# A helical minibinder against an IrrE N-terminal-like domain

The target, from an IrrE N-terminal-like domain-containing protein of Pseudomonadaceae: MTTPNEANHYDMRGHRVPAMSPSEIDFIAGRICKIFKLSRQSFSVQKIGTFINDLEENGIFIDCIDNDEWMMEDIARAMVDPQKGFIYMPEWMYEKLNRSDPEAVRIFLHELGHIFLCHRAMLHFSDTKGVLEEDSEWQADEFADSIIRKLKLRAPGAQLELKYF

The starting design, a 78-residue minibinder: MEDYKEEVKEIFEELYDSKEEEAYDLLREFLIILKKVNGEEFSEEFIEELFEIAEEIYESNGNEQLYKLIRIILKIFE

Structure prediction before any mutation:
């Protein structure tokens, strides 16, 4: 049991959902990789379109929004309606995805996590306290990171040698 | 009872009559049950029965997105 003053201070980033451990999320991520026959090359510039088409055949769509109509640029770089299977993103993000940009790929996998983990559409902030493993945003991040680890995809962010300026 | 088959059948019966918002909460319960089973407690015949029920739900309500999501979730544990 954690100490009382620290056990109840996790602020949910997303919806509070039934808890899932990293190993449970990793199992599901692995099965998704098997179902879609994903490998590192599936996210290459040459093959990412094939994976997107496979998702469409399974009811999961990317809805690309004109850059000037994207009203969320300060808040989000992508959104999802998991109940409908739609991932929404601005044109510039979709272009990065098609170029296999590591951050765009991770964001895409994060939104897929909401769909495959059966989360609800996220348009409100939960004010209910919980634990990390009950956070839908954490679960979607763990799903994305599980696939990135399994397929050895490039991690987002520059590797910086900041120890010595 | 340790037989998750009854829990799964109840979820699918609720899915048959559920409203759209309730259906996704039920699918999450289904996903949680399926990961606990580790595949070995469900026969090929039972999984096929679930696919047939999914088709009946689709025939009843016409919700193609729900149907496709149910099918991909069943494939996770096929």
């Amino acid at each position: 049991m954690t100490t009382p003053n620290e056990a109840n201070h996790y602020d949910m980033r997303g919806h509070r959902v039934p808890a899932m451990s990293p190993s449970e999320i990793d199992f599901i991520a692995g099965r998704i990789c098997k179902i879609f026959k994903l490998s590192r090359q599936s996210f290459s510039v040459q093959k990412i379109g094939t994976f997107i088409n496979d998702l469409e055949e399974n009811g999961i769509f990317i809805d690309c929004i004109d850059n000037d109509e994207w009203m969320m640029e300060d808040i989000a770089r992508a959104m999802v309606d998991p109940q409908k299977g739609f991932i929404y993103m601005p044109e510039w993000m979709y272009e990065k995805l098609n170029r296999s940009d590591p951050e765009a790929v991770r964001i895409f996998l994060h939104e897929l996590g909401h769909i495959f983990l059966c989360h609800r559409a996220m348009l409100h902030f939960s004010d209910t306290k919980g634990v990390l493993e009950e956070d839908s945003e954490w679960q979607a991040d763990e799903f994305a990171d599980s696939i990135i680890r399994k397929l050895k995809l490039r991690a987002p962010g520059a590797q910086l040698e900041l120890k010595y300026f | 009872m340790e037989d998750y088959k009854e829990e799964v059948k109840e979820i699918f019966e609720e899915l048959y009559d559920s409203k759209e918002e309730e259906a996704y909460d039920l699918l999450r319960e289904f996903l949680i049950i399926l990961k606990k089973v580790n595949g070995e407690e469900f026969s090929e015949e039972f999984i096929e029965e679930l696919f047939e029920i999914a088709e009946e739900i689709y025939e009843s309500n016409g919700n193609e997105q729900l149907y496709k999501l149910i099918r991909i979730i069943l494939k996770i544990f096929e």

The site combines a target helix carrying Glu24, Phe27, Ile28 and Arg31, a hydrophobic stretch from Ile115 to Cys118, and loops around Pro18, Gly59 and Gln83. The binder meets it with helices 2 and 4. All structures and binding changes here come from prediction, not from the bench.

Each mutant is built on, and compared with, the best design so far, which I call the working design. Edited residues belong to the binder, and the partners they touch belong to the target.

## The inner faces of helices 2 and 4

The first mutant is L27F/L31E/L69T. Binder Leu31 rests against target Met20, Ile28 and Leu117, while Leu27 grazes Cys118 and Leu69 grazes Pro82 and Ile115. The predicted change in binding is a large decrease, with no reliable placement of the binder. Burying a carboxylate among Leu31's greasy partners is a plausible cause, though the three edits cannot be separated.

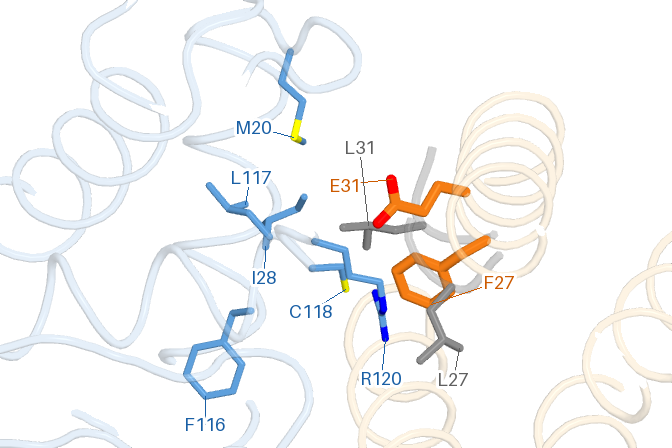
L31E and L27F near target Met20, Ile28, Leu117 and Cys118, with old side chains gray, new ones orange and target residues blue. Only one of the repeated predictions is pictured each time, with dashes for its possible hydrogen bonds; the text goes by what most predictions agree on, which may be fewer bonds.

In Q65D/I72Y, the outgoing Gln65 hydrogen-bonds to the backbone of target Gly59 and Lys84, and Ile72 lies against Asn58 and Phe116. This binder is predicted to be badly impaired, and its docking is uncertain. Aspartate cannot donate hydrogen bonds as glutamine does, and tyrosine may be too bulky.

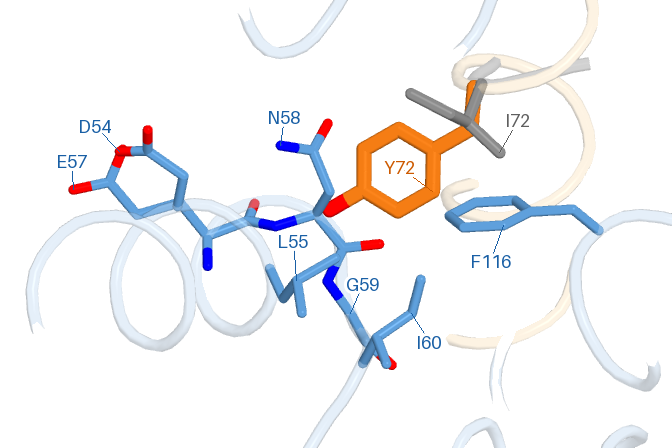
I72Y, overlaid on the earlier pose, near target Asn58, Ile60 and Phe116.

I72M changes only that isoleucine beside target Asn58 and Phe116. Predicted affinity is sharply reduced, again without a trustworthy pose. Since methionine is also hydrophobic, I infer that isoleucine's compact, branched shape matters.

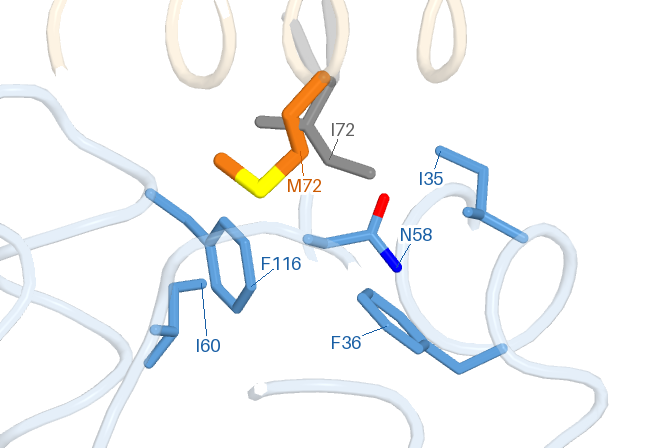
I72M, overlaid on the earlier pose, near target Ile35, Asn58 and Phe116.

## Helix 2 along the Pro18 and Cys118 loops

Y24Q/L31T/I32L replaces Tyr24, which hydrogen-bonds to the target's Gln83 backbone, Leu31 in its hydrophobic patch, and Ile32 against Pro18. Modeling suggests that the binder loses affinity. Gln24 finds backbone hydrogen bonds at Cys118 and His119, and Leu32 keeps Pro18, but Thr31 only brushes the patch. Binder Arg28 also loses its bonds to the target backbone. The underfilled patch may outweigh the new polar contacts.

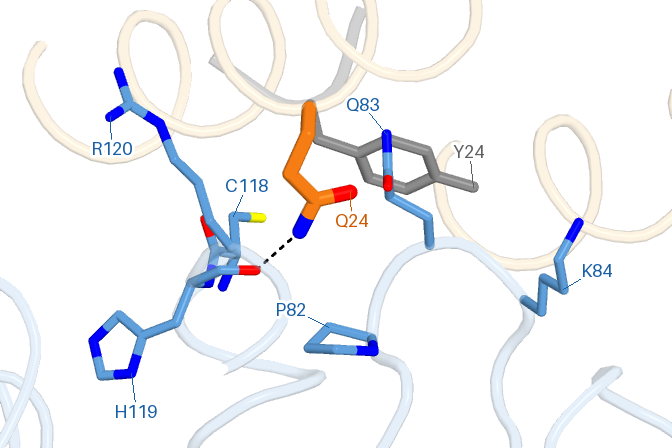
Y24Q near target Gln83, Cys118, His119 and Arg120.

Next comes E21K/R28W/I73T. Glu21 skims target Gln83, Ile73 touches Cys118, and Arg28 hydrogen-bonds to Gln139 and the backbone of Pro18 and Leu117. The computed call is a loss. Trp28 leans on Met20, Leu117 and Cys118 without those bonds, and binder Leu31 loses Met20. Neither Lys21 nor Thr73 holds a steady contact, so several small losses may add up.

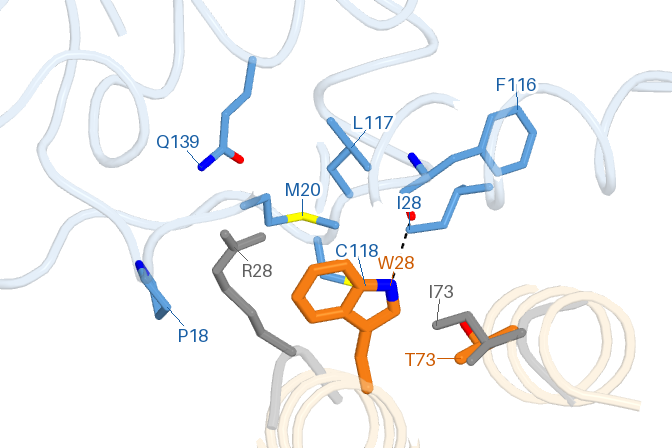
R28W and I73T near target Pro18, Met20, Leu117 and Cys118.

## Around the target's Phe27 helix

L69E/K75R alters Leu69, at the fringe of target Ile115, and Lys75, which lies against Ile35 and bonds through its backbone to Arg31. The model says this likely diminishes binding greatly, and it finds no convincing pose. K75R is conservative, so I suspect the new charge near Ile115, though neither edit is tried alone.

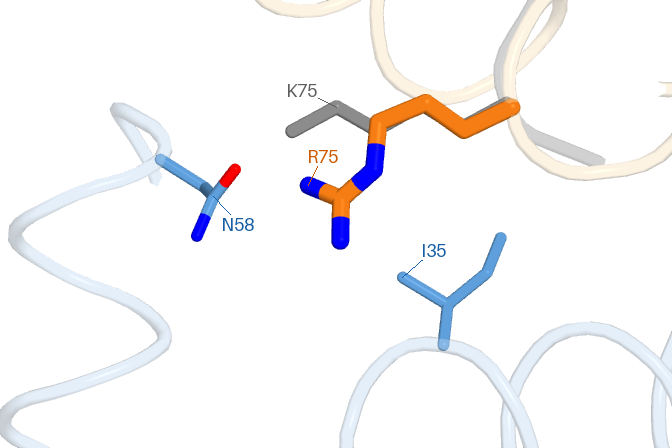
K75R near target Ile35 and Asn58.

F77Y adds a hydroxyl to the ring that meets target Phe27. Predicted binding shows essentially no change. Tyr77 keeps the contact, so either ring seems to serve, and Phe77 stays.

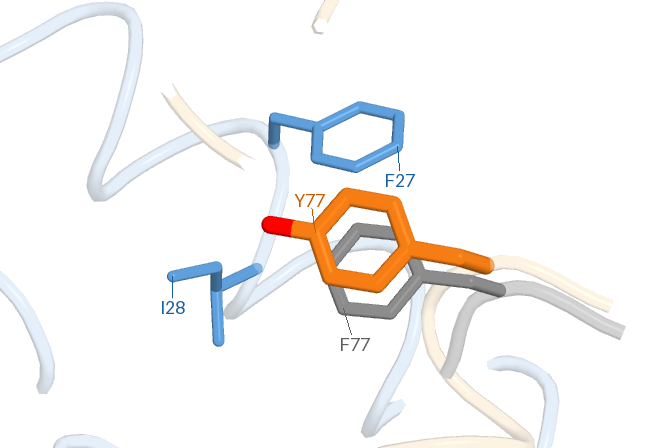
F77Y near target Phe27 and Ile28.

R28K/I76V shortens both Arg28, with its hydrogen-bond network, and Ile76, which sits against target Arg31 and Ile32. The mutant is computed to be impaired in binding and cannot be placed with confidence. Fewer hydrogen-bond donors at 28 or less bulk at 76 could be responsible.

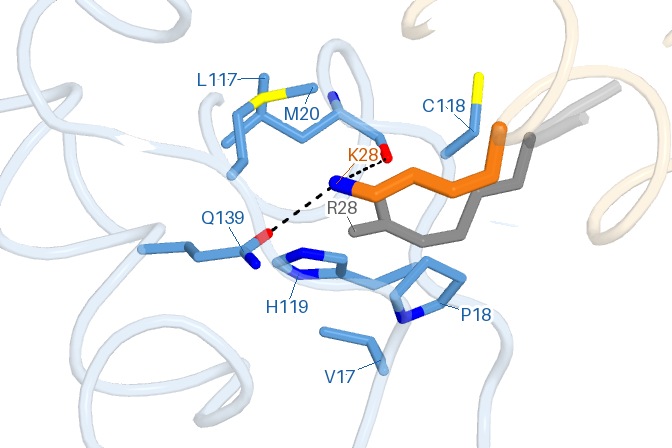
R28K near target Pro18, Leu117, Cys118 and Gln139.

K35L replaces a lysine that touches target Met20 and forms a salt bridge with Glu24. Predicted affinity is greatly improved. Leu35 nestles against Met20 and Ile28, and binder Asn38 now reaches Phe27. Covering this nonpolar surface appears to be worth more than an exposed salt bridge. K35L is carried into the working design.

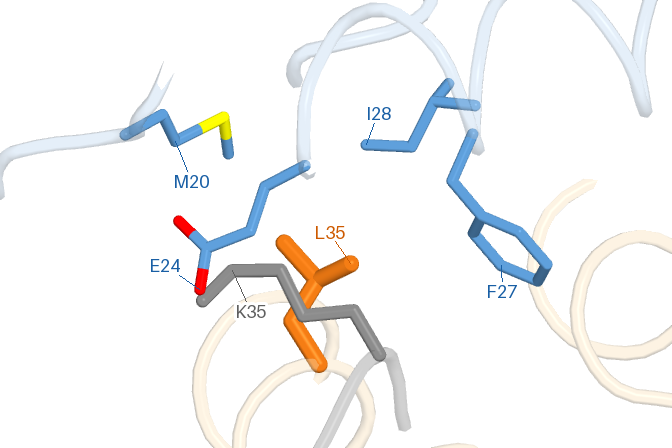
K35L near target Met20, Glu24, Phe27 and Ile28.

## Around Gln83, Phe116 and Cys118

Y24K/I73Q/I76V changes Tyr24 at target Gln83, Ile73 at Cys118, and Ile76, which now touches Phe27 as well as Arg31 and Ile32. Modeling suggests a steep loss of affinity. Lys24 lies along Gln83 and Arg120, and Gln73 bonds to the Phe116 backbone, but Val76 keeps only Arg31. Lost hydrophobic contact at 76 is one likely contributor.

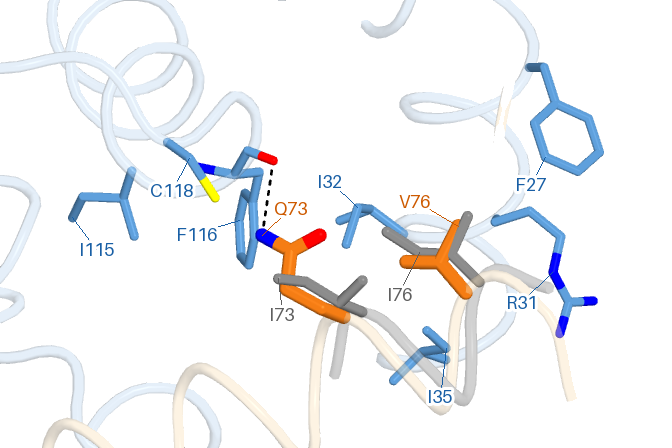
I76V and I73Q near target Phe27, Arg31, Ile32, Phe116 and Cys118.

In E21Q/L69V/I72V, the old residues contact target Gln83, Ile115 (lightly), and Asn58 and Phe116, respectively. The predicted verdict is a loss. Gln21 makes only glancing contacts and Val69 has no steady partner, while Val72 keeps both of its neighbors. The smaller side chains probably leave helix 4 less snug.

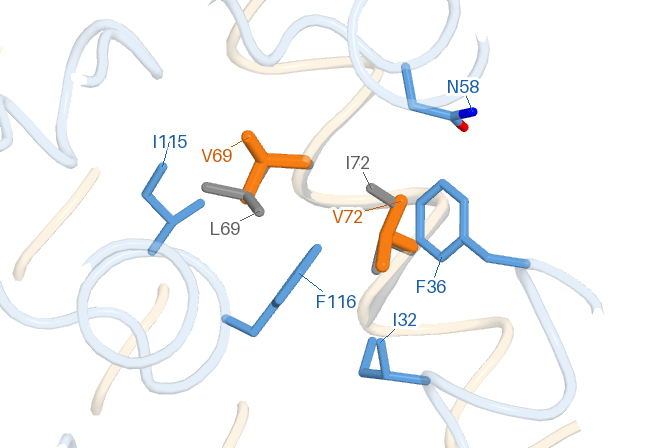
I72V and L69V near target Asn58, Ile115 and Phe116.

L27Y/Q65Y replaces Leu27, at the edge of target Cys118, and Gln65, with its bonds to the Gly59 and Lys84 backbone. By the model, this likely has little effect on binding. Tyr27 remains peripheral, while Tyr65 spreads over Gly59 and Gln83 to Gly85 and bonds to the Pro82 backbone. The exchange looks even, and neither edit is kept.

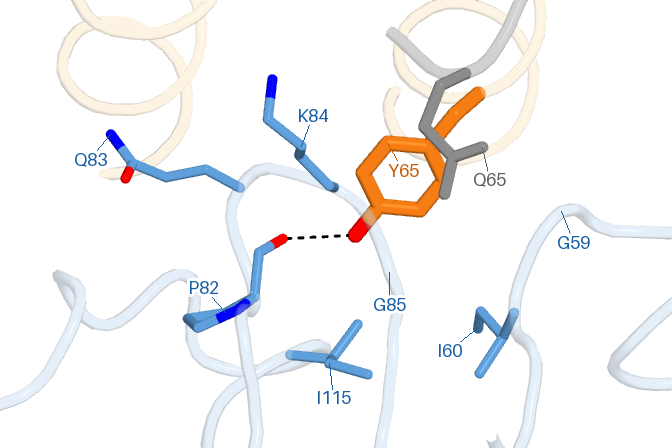
Q65Y near target Gly59, Pro82, Gln83, Lys84 and Gly85.

R28D reverses the charge of an arginine whose only steady partner in the working design is target Cys118. The computed result is a large decrease in binding. Asp28 only skirts Pro18, Leu117, Cys118 and Arg120, and binder Asn38 loses Phe27. A short carboxylate probably suits these nonpolar groups and backbone carbonyls poorly.

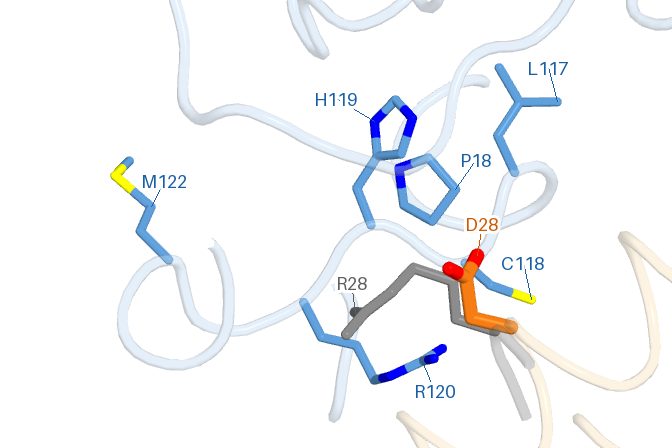
R28D near target Pro18, Leu117, Cys118 and Arg120.

## Beside the target's Ile28

I76W enlarges the residue seated among target Phe27, Arg31 and Ile32. The binder is predicted to be severely impaired. Trp76 meets Ile28, Arg31 and Ile35, while binder Ile73 loses Cys118 and Lys75 loses its backbone bond to Arg31. The indole seems to dislodge this end of helix 4.

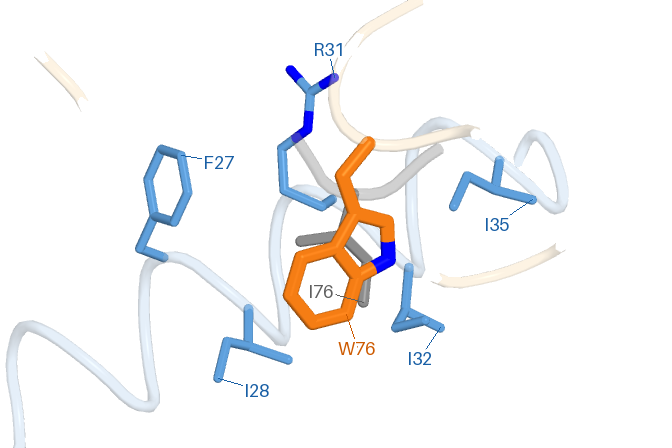
I76W near target Phe27, Ile28, Arg31, Ile32 and Ile35.

L35E puts an acid where leucine covers target Met20 and Ile28. Expected affinity is much reduced. Glu35 gives up both contacts and sits near the like charge of target Glu24, and binder Asn38 leaves Phe27. With lysine, leucine and glutamate each compared here, the preference seems to be for a nonpolar side chain.

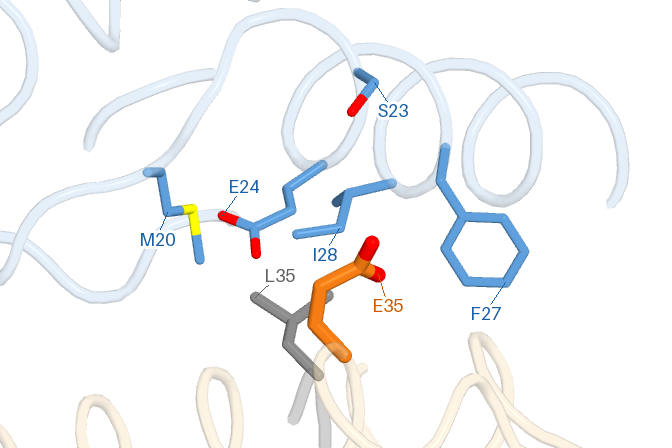
L35E near target Met20, Glu24 and Ile28.

R28Q/Q65K/I76L changes Arg28 at target Cys118, Gln65 at Gly59 and Lys84, and Ile76 at Phe27, Arg31 and Ile32. Modeling suggests that affinity is roughly retained. Gln28 bonds to the Cys118 backbone, Lys65 keeps only Lys84, and Leu76 trades Phe27 for Ile28. Gains and losses may cancel, and the working design stands.

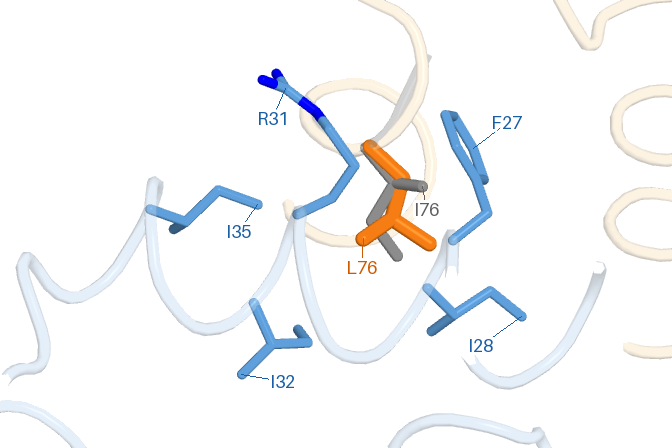
I76L near target Phe27, Ile28, Arg31 and Ile32.

## Ile115 and the flanking loops

R28Q/I57V/L69F combines edits to Arg28 at target Cys118, Ile57 in helix 3 with no steady partner, and Leu69 at the margin of Ile115. The computed call is a gain. Gln28 touches Pro18 and bonds to the Cys118 backbone, Phe69 settles against Ile115, and Val57 stays out of contact. The hydrogen bond and the larger ring may both help, but neither is isolated. All three edits are carried forward.

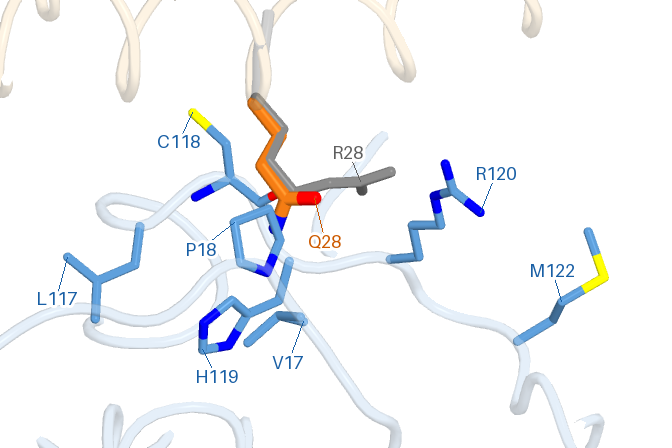
R28Q near target Pro18, Leu117 and Cys118.

Y16K/Y24G replaces Tyr16 in helix 1, which has no steady target contact, and Tyr24, which rests on target Gln83. The model says this likely enhances binding. Lys16 makes no steady contact and Gly24 hardly reaches Gln83, so their own contacts do not explain the result. Elsewhere, binder Lys36 gains the Ala19 backbone and Glu24, perhaps through a small shift of helix 2. Both edits are kept.

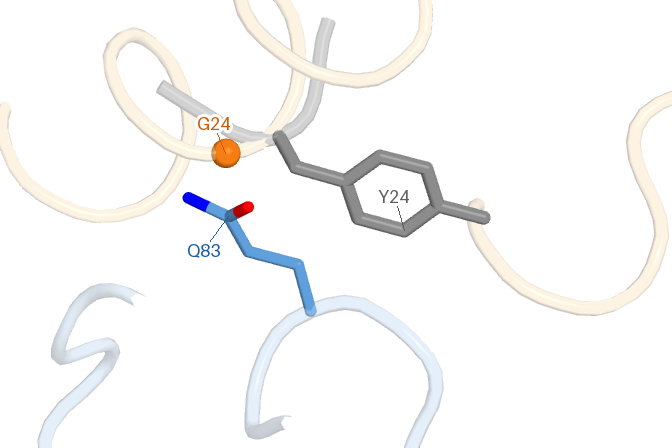
Y24G near target Gln83.

## The whole interface

The best design overall carries Y16K/Y24G/R28Q/K35L/I57V/L69F. It is predicted to bind far better than the start, with a confidently modeled interface.

Its sequence: MEDYKEEVKEIFEELKDSKEEEAGDLLQEFLIILLKVNGEEFSEEFIEELFEIAEEVYESNGNEQLYKFIRIILKIFE

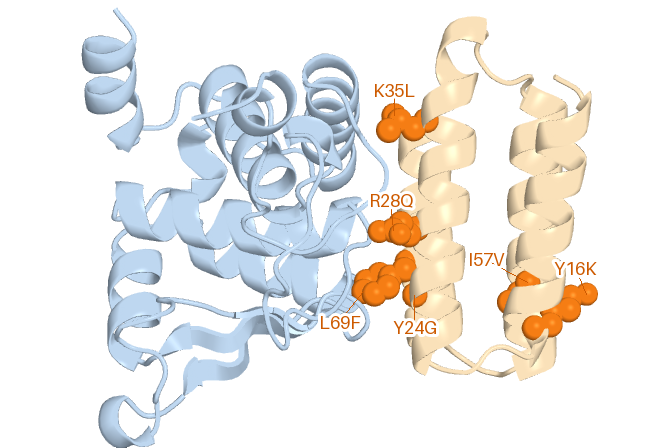
The final complex, with the target pale blue, the binder pale orange and side chains that differ from the start as orange spheres.

The predictions favor a hydrophobic center. On helix 2, binder Leu31, Ile32 and Leu35 together cover target Pro18, Met20, Ile28 and Leu117. On helix 4, Ile72 meets Phe116, Ile73 meets Cys118, and Ile76 fits among Phe27, Ile28, Arg31 and Ile32. Position 76 appears to need isoleucine or leucine bulk, 77 takes either phenylalanine or tyrosine, and 69 accommodates a ring against Ile115.

Around that center, the models favor side chains that hydrogen-bond to the target backbone, such as binder Gln28 to Cys118 and Gln65 to Gly59. Salt bridges sit at the rim, from binder Glu20, Asp25 and Lys36 to target Lys84, Arg120 and Glu24, respectively.

Single edits argue against acids at binder positions 28 and 35, methionine at 72 and tryptophan at 76. Combined mutants also caution, less firmly, against polar or smaller side chains at 31, 69 and 73, and against valine at 76.